Scientist: The binder covers a helical face of trafficking protein particle complex subunit 5, where aromatic and aliphatic side chains lie among charged ones.

The metazoan target sequence is: MIKLNHIIFYFYYLFQVNVATFALLFSEIVQYCQNRVYSVSELQTKLSDMGRHVGNHYLDLLFVREKGYRRETKLINMLLFIKNNFWKTLFGREADRLEHSNDDERTYYIIETEHLVNRYISVPKDKGKLNCAAFTAGIIEAVLNGSNFPCKVTAHWHKGTTFMIEFDESVITRDKMVEGK

The starting minibinder, 68 residues long, is: MREVVRRLEREVDRLIEELSDDDDDDDDGTDIFFQLISYQLEYLGEEDDDPEVERIAEKLIRFLEKRR

This is the structural model for those sequences.
């Protein structure tokens, strides 16, 4: 009898090996992008644009590989899918936290103490505000937009890395109608 | 500029060799990560009009397709 914990542990170990290889390639990609822009802001925009391209392809991959994948209609279920299933597929584990903004009902946060794309990249002091998680923000944005949850997603240095997800007002309005009937 | 592209190709070639030495590979998790790399390179080759990067992307894409 094989316990589920042993299978999960073995899969997690294999993921960590592949993560190191990904990080090496990603760091070269970041250097490539860096040589073609003039500022940290432009670099983060380019990484986010690349992330949106990747996210559009990943959404197609979801429909092909996840035969049982259902398009979520409730906002909280879609956000939990991102935090748990989406994150686990891409990064081997669930994101640390999902929070709702106290100040803006359209805004949610996904929080990670140490995000994978930043783990193996040394940021030079003259580029000290660069957050390569702008790439991941682009992926999240493309997946949410393609799933009919229009939003903007940005990455910030806060509690590690925080992905700020700002939904269009129509998403909130639609969600209240689905919930309340 | 060209030195970064050469390093990038070296890393892709190393990846292809590492995966080619694996005779029994049903690891979908590994292929997903390297498909994400191929999508990144495809984007850059097109957006920056960089045929060297585009060629590197095609090389990786063709390799990943053969593994299926």
């Amino acid at each position: 009898m094989i316990k589920l914990n042993h299978i999960i542990f073995y899969f997690y170990y294999l993921f960590q090996v592949n993560v190191a290889t990904f990080a090496l390639l990603f760091s070269e990609i970041v250097q490539y992008c860096q040589n073609r822009v003039y500022s940290v802001s432009e670099l983060q925009t380019k990484l986010s644009d690349m992330g949106r391209h990747v996210g559009n392809h990943y959404l197609d991959l979801l429909f092909v590989r996840e035969k049982g994948y259902r398009r979520e209609t409730k906002l909280i279920n879609m956000l939990l899918f991102i935090k748990n299933n989406f994150w686990k597929t891409l990064f081997g584990r669930e994101a640390d936290r999902l929070e709702h903004s106290n100040d803006d009902e359209r805004t949610y946060y996904i929080i990670e103490t140490e995000h994978l794309v930043n783990r193996y990249i040394s940021v030079p002091k003259d580029k000290g505000k660069l957050n390569c998680a702008a790439f991941t923000a682009g992926i999240i944005e493309a997946v949410l937009n393609g799933s009919n949850f229009p939003c903007k997603v940005t990455a910030h240095w806060h509690k590690g890395t925080t992905f700020m997800i700002e939904f269009d007002e129509s998403v909130i309005t639609r969600d209240k109608m689905v919930e309340g009937k | 500029m060209r030195e970064v592209v050469r390093r990038l190709e070296r890393e892709v070639d190393r990846l292809i060799e590492e995966l080619s030495d694996d005779d029994d590979d049903d690891d979908d998790g590994t292929d997903i990560f390297f498909q994400l790399i191929s999508y990144q390179l495809e984007y850059l080759g097109e957006e920056d009009d960089d045929p060297e990067v585009e060629r590197i992307a095609e090389k990786l894409i063709r390799f990943l397709e053969k593994r299926r």

Colleague: Every structure and binding effect here is computed, not measured. Each variant is compared with the baseline, the best design so far.

Scientist: Say whether isoleucine in place of Leu36 with valine in place of Leu41, both in the binder's second helix, raises predicted binding.

Colleague: It doesn't; it lowers it, so neither stays. Ile36 sits closer against the target's Val54 and Leu90, but the shorter Val41 hardly reaches target Ile29. That loss may outweigh the gain.

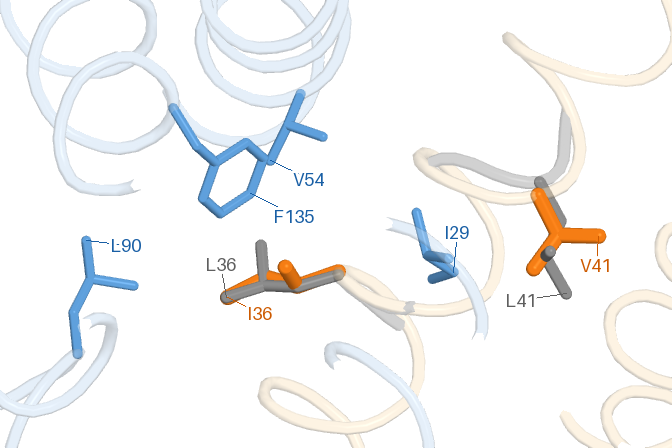
Isoleucine in place of Leu36 and valine in place of Leu41, with old side chains gray, new ones orange, and target Ile29, Val54 and Leu90 blue. Dashes in these pictures mark polar contacts in a single prediction; only those that persist from model to model count as bonds in the text.

Scientist: Should isoleucine in place of Leu8, in the first helix, go into the affinity-maturation round?

Colleague: Yes; it seems to boost predicted binding, and joins the baseline. Leucine only grazes the target's Leu25, Glu28 and Ile29, whereas isoleucine rests against all three. Its earlier branching probably fits better.

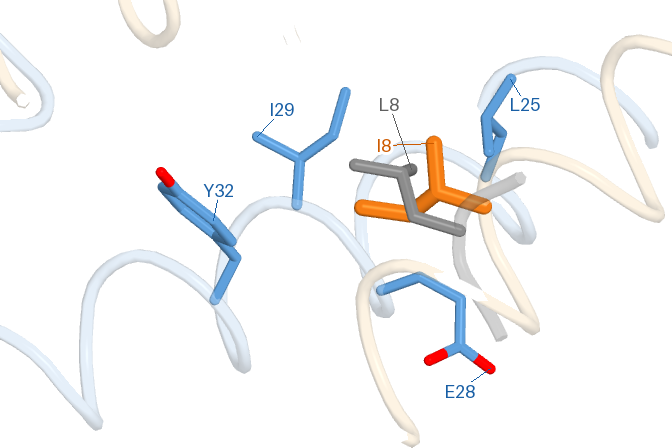
Isoleucine in place of Leu8, with target Leu25, Glu28 and Ile29.

Scientist: Suppose the second helix had glutamine in place of Phe33 and phenylalanine in place of Ile37. What would happen to binding?

Colleague: Little change is predicted, and the baseline stands. Gln33 gives up the ring's broad contact around target Phe15 and Phe22, while Phe37 keeps target Leu25 and trades Phe22 for Ile29. The contacts don't explain why this costs so little.

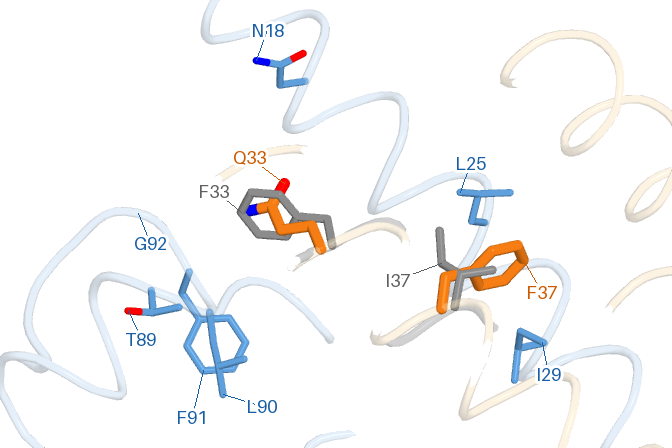
Glutamine in place of Phe33 and phenylalanine in place of Ile37, with target Leu25, Ile29, Thr89 and Leu90.

Scientist: True or false: glycine in place of Asp31 with histidine in place of Tyr43, in that same helix, would boost affinity.

Colleague: False; predicted affinity drops sharply, and both are discarded. No reliable bound arrangement emerges. Asp31 only brushes target Arg65, but Tyr43 lies against target Asp49, Met50 and His53. A smaller ring may cover them poorly, or glycine may loosen the helix.

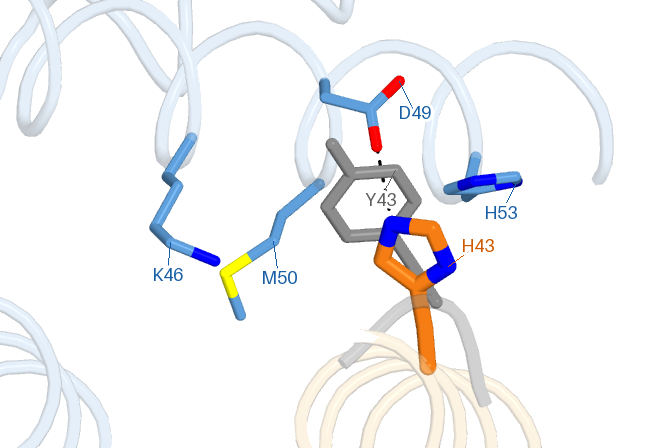
Histidine in place of Tyr43, with target Asp49, Met50 and His53.

Scientist: Say whether proline in place of Val4, early in the first helix, raises binding.

Colleague: It doesn't; the prediction is weaker, so valine stays. Valine touches the target's Gln31 and Tyr32, and proline keeps only Tyr32. Lacking a backbone amide hydrogen, it may also disturb the helix.

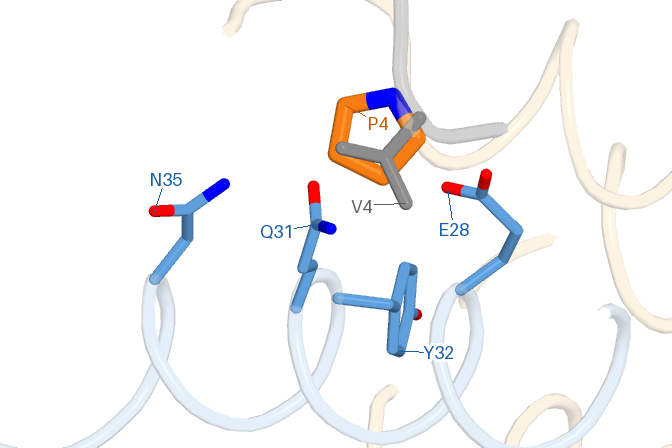
Proline in place of Val4, with target Gln31 and Tyr32.

Scientist: Should glutamate in place of Tyr39, midway along the second helix, go into affinity maturation?

Colleague: No; it seems to undermine predicted binding severely. Tyrosine lies against the target's Val54 and His57. Glutamate scarcely meets His57, the binder shifts, and its Leu36 leaves target Phe22 and Leu90. A carboxylate probably suits this largely nonpolar patch poorly.

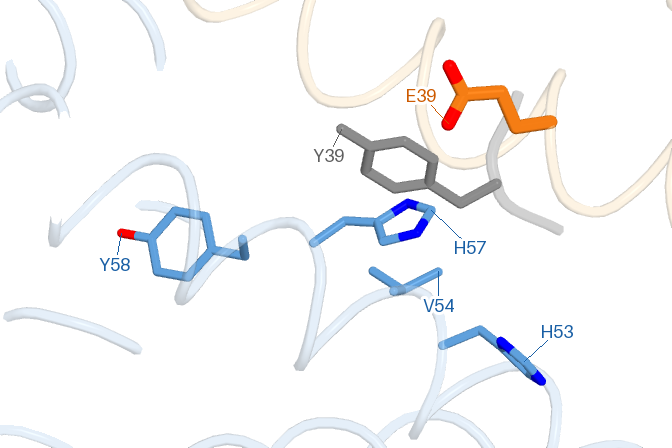
Glutamate in place of Tyr39, with target Val54 and His57.

Scientist: Suppose we had serine in place of Ile32 and asparagine in place of Asp48, toward opposite ends of that helix. What would happen?

Colleague: Binding is predicted to weaken greatly, so the pair is dropped. Ser32 loses isoleucine's packing with target Tyr58, Leu61 and Thr89. Neutral Asn48 still touches target Arg36, but forfeits aspartate's salt bridges to it and to Lys46. Either loss could matter.

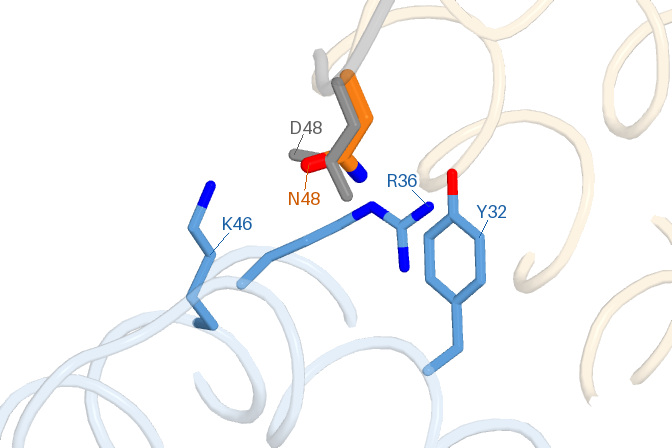
Asparagine in place of Asp48, with target Tyr32, Arg36 and Lys46.

Scientist: True or false: serine in place of Ile32, now with leucine in place of Tyr39, would boost affinity.

Colleague: True, predicted affinity goes up, and both enter the baseline. Ser32 swaps packing for a hydrogen bond to the backbone of target Thr89. Leu39 keeps target Val54 and His57 and adds Tyr58. Neither earns sole credit, though serine's presence here points to the lost salt bridges as the previous variant's problem.

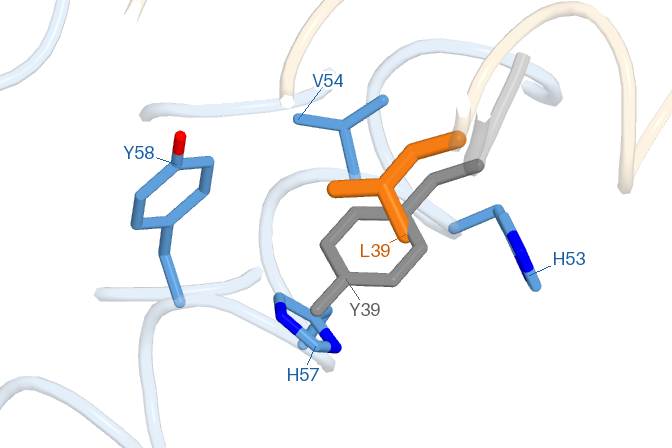
Leucine in place of Tyr39, with target Val54, His57 and Tyr58.

Scientist: Say whether threonine in place of Ser32 with lysine in place of Tyr43 raises binding.

Colleague: It doesn't; predicted binding falls steeply, and we keep neither. The binder finds no dependable placement. Threonine's methyl could crowd the hydrogen bond to target Thr89, and lysine offers no ring to cover target Met50. Both variants replacing Tyr43 fare badly, but each carries another edit.

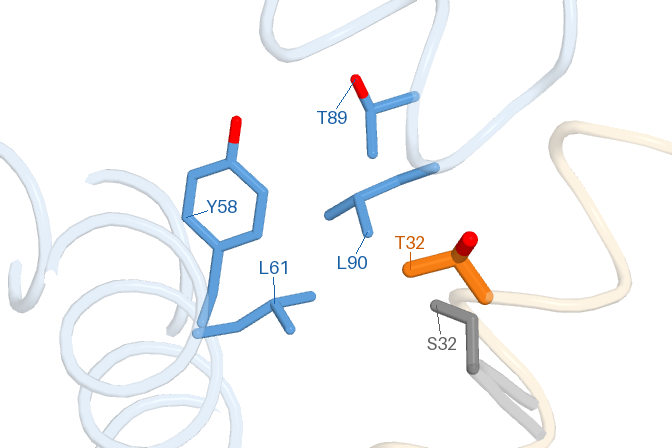
Threonine in place of Ser32, with target Tyr58, Thr89 and Leu90.

Scientist: Should serine in place of Leu41 go into affinity maturation?

Colleague: No; the predicted loss is large, with no convincing complex. Leucine covers target Ile29, which a small polar side chain probably cannot do. Together with the valine variant, this suggests a need for nonpolar reach.

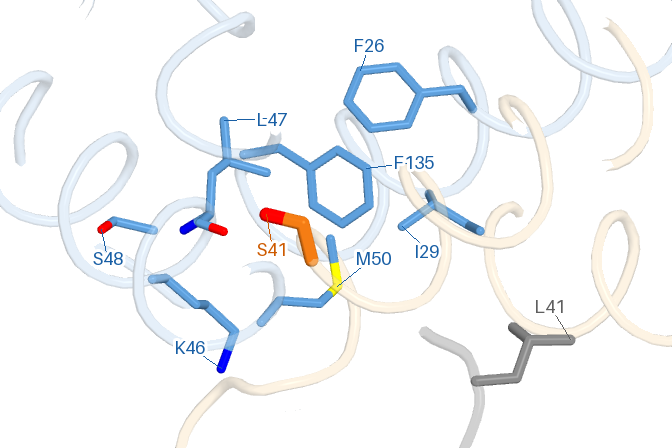
Serine in place of Leu41, overlaid on the baseline's pose, with target Phe26, Ile29 and Met50.

Scientist: Suppose leucine in place of Phe33 and glutamine in place of Leu36 were introduced. What would happen to binding?

Colleague: It is predicted to improve, and both are carried forward. Leu33 retains target Asn18, Val19 and Phe22, exchanging Phe91 and Leu116 for Phe15. Gln36 loses target Tyr58 but still lies against Phe22 and Leu90, and hydrogen-bonds to Leu90's backbone. The binder's Ser32 also gains hydrogen bonds to Tyr58. Polar groups may suit this spot because they find partners, though the edits' shares are unknown.

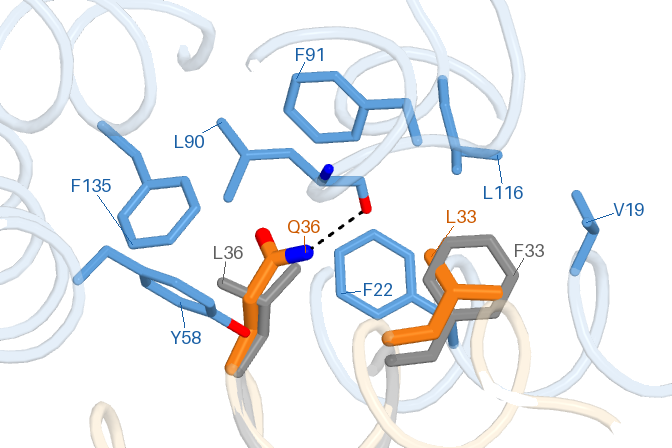
Leucine in place of Phe33 and glutamine in place of Leu36, with target Val19, Phe22 and Leu90.

Scientist: True or false: tyrosine in place of Met1, at the binder's tip, would boost affinity.

Colleague: False; predicted affinity plunges, so methionine stays. It rests on the target's Asn35 and Arg36, whereas the tyrosine variant has no trustworthy docking. A rigid ring may fit less easily, but these contacts hardly explain so large an effect.

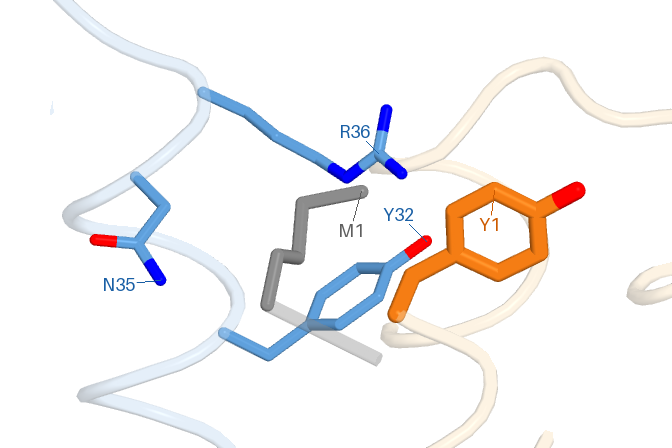
Tyrosine in place of Met1, overlaid on the baseline's pose, with target Asn35 and Arg36.

Scientist: Say whether aspartate in place of Gln35, in the second helix, raises binding.

Colleague: It doesn't; predicted binding is much weaker, and glutamine stays. The bound position becomes uncertain. Glutamine only skims target His57 and Tyr58, so lost contact explains little. Aspartate is a poor helix former and might repel the binder's own Asp31, a turn away.

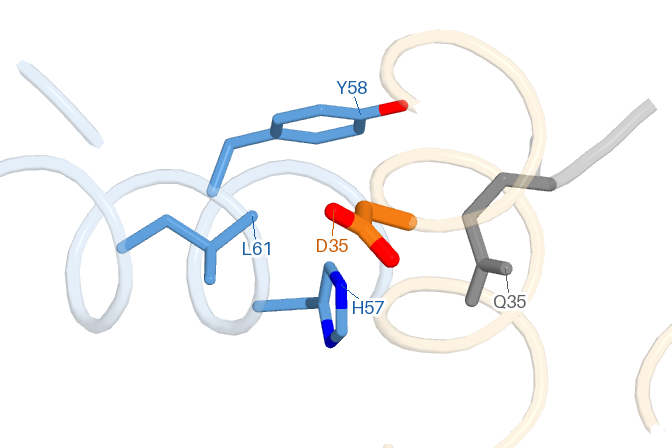
Aspartate in place of Gln35, overlaid on the baseline's pose, with target His57 and Tyr58.

Scientist: Should lysine in place of Ser32 and lysine in place of Gln35 go into affinity maturation?

Colleague: They're optional; predicted binding seems unaffected, and the baseline is unchanged. Lys32 loses serine's side-chain hydrogen bonds but keeps the backbone bond to target Tyr58 and leans on Thr89, perhaps compensating. Lys35, like glutamine, makes only glancing contact with Tyr58.

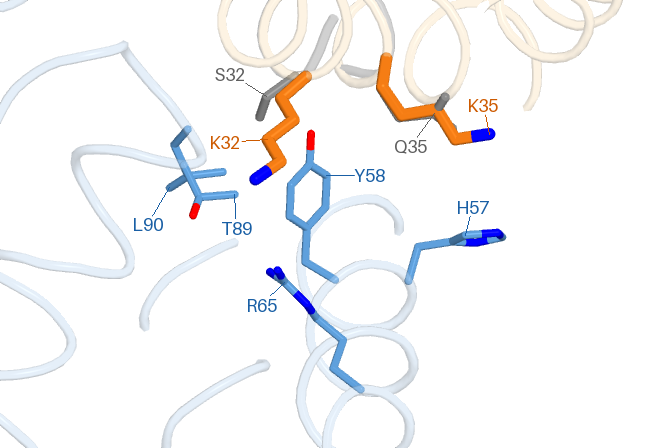
Lysine in place of both Ser32 and Gln35, with target His57, Tyr58 and Thr89.

Scientist: Suppose we had alanine in place of Leu33 and isoleucine in place of Leu39. What would happen?

Colleague: Binding is expected to weaken, so both leucines stay. Ala33 keeps target Phe22 but loses Phe15, Asn18 and Val19. Ile39 loses target His53, as does the binder's Glu42, which otherwise hydrogen-bonds to it. Thinner coverage at either site could be responsible.

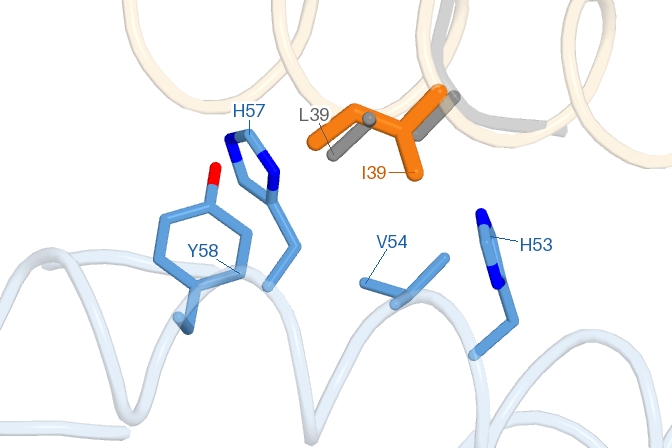
Isoleucine in place of Leu39, with target His53, Val54 and His57.

Scientist: True or false: leucine in place of Val5 with lysine in place of Ile8, in the first helix, would boost affinity.

Colleague: False; predicted affinity goes far down, with no well-defined complex, and both are dropped. Val5 sits on target Tyr32, and Ile8 on Glu28 and Ile29. Lysine may bury a charge despite the nearby glutamate, or leucine may crowd the tyrosine.

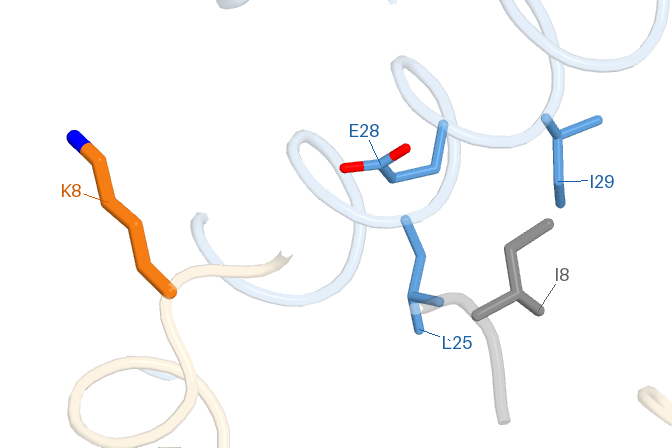
Lysine in place of Ile8, overlaid on the baseline's pose, with target Leu25, Glu28 and Ile29.

Scientist: Say whether tyrosine in place of Glu11, in the first helix, with arginine in place of Gln35 raises binding.

Colleague: It doesn't; predicted binding is flat, so the baseline holds. Tyr11 extends glutamate's contact with target Leu25 to Leu24 and Glu28, and Arg35 settles against target Tyr58. Extra contact, perhaps too peripheral, brings no evident benefit.

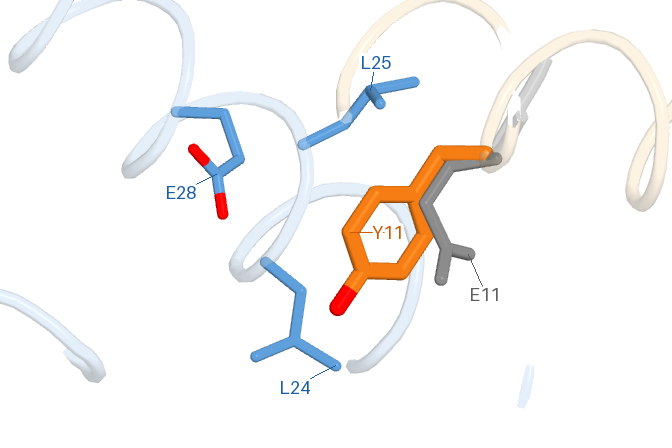
Tyrosine in place of Glu11, with target Leu24, Leu25 and Glu28.

Scientist: Should leucine in place of Glu18, late in the first helix, and threonine in place of Gly29, starting the second, go into affinity maturation?

Colleague: They're optional; predicted binding hardly moves, and neither is kept. Neither original residue touches the target consistently. Leu18 brushes target Val17 and Asn18, and Thr29 meets target Phe15 and Gly92, probably too near the rim to matter much.

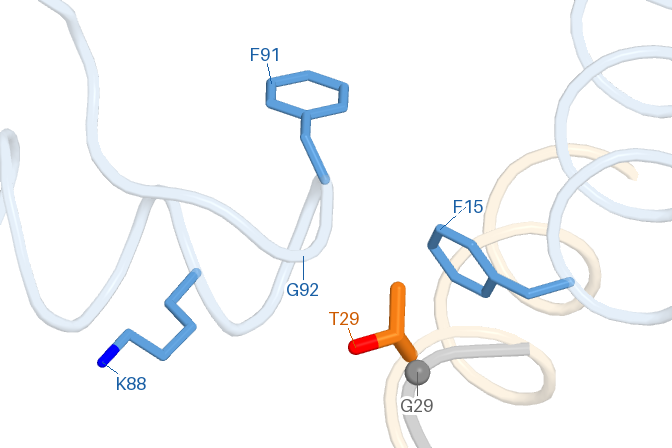
Threonine in place of Gly29, with target Phe15 and Gly92.

Scientist: Which design comes out best overall?

Colleague: The one with Ile8, Ser32, Leu33, Gln36 and Leu39. It is predicted to bind far better than the start, with a confidently modelled interface.

Its sequence is: MREVVRRIEREVDRLIEELSDDDDDDDDGTDSLFQQISLQLEYLGEEDDDPEVERIAEKLIRFLEKRR

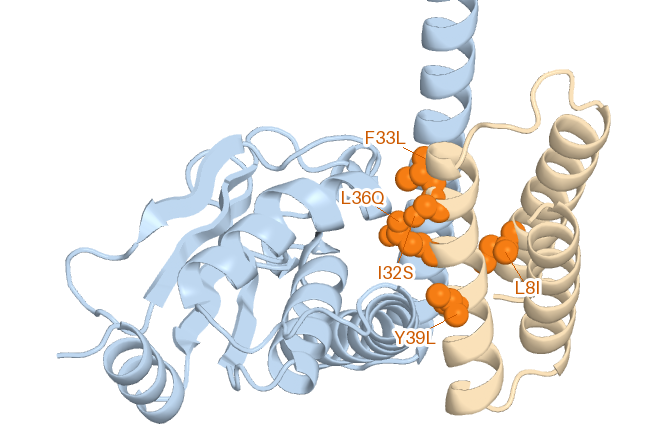
The final complex, with the target pale blue, the binder pale orange, and side chains differing from the start as orange spheres.

Scientist: So what does this target want from a binder?

Colleague: The predictions favor well-fitted aliphatic side chains: the binder's Ile8 and Leu41 on target Ile29, Val4 by target Gln31 and Tyr32, Leu33 by target Phe22, and Leu39 by target Val54 and His57. The binder's Gln40 and Leu44, both on target Met50, also carry the interface but go untested.

They favor polar groups with partners, such as the binder's Ser32 and Gln36 bonding to the backbone of target Thr89 and Leu90, and its Asp48 pairing with target Arg36 and Lys46. They also support keeping the binder's Tyr43 over target Met50, though evidence for these four comes from paired edits.

In the binder, they argue against shrinking Leu41, acids at positions 35 and 39, proline at 4 and tyrosine at 1. Adding contact around the rim is predicted to gain little.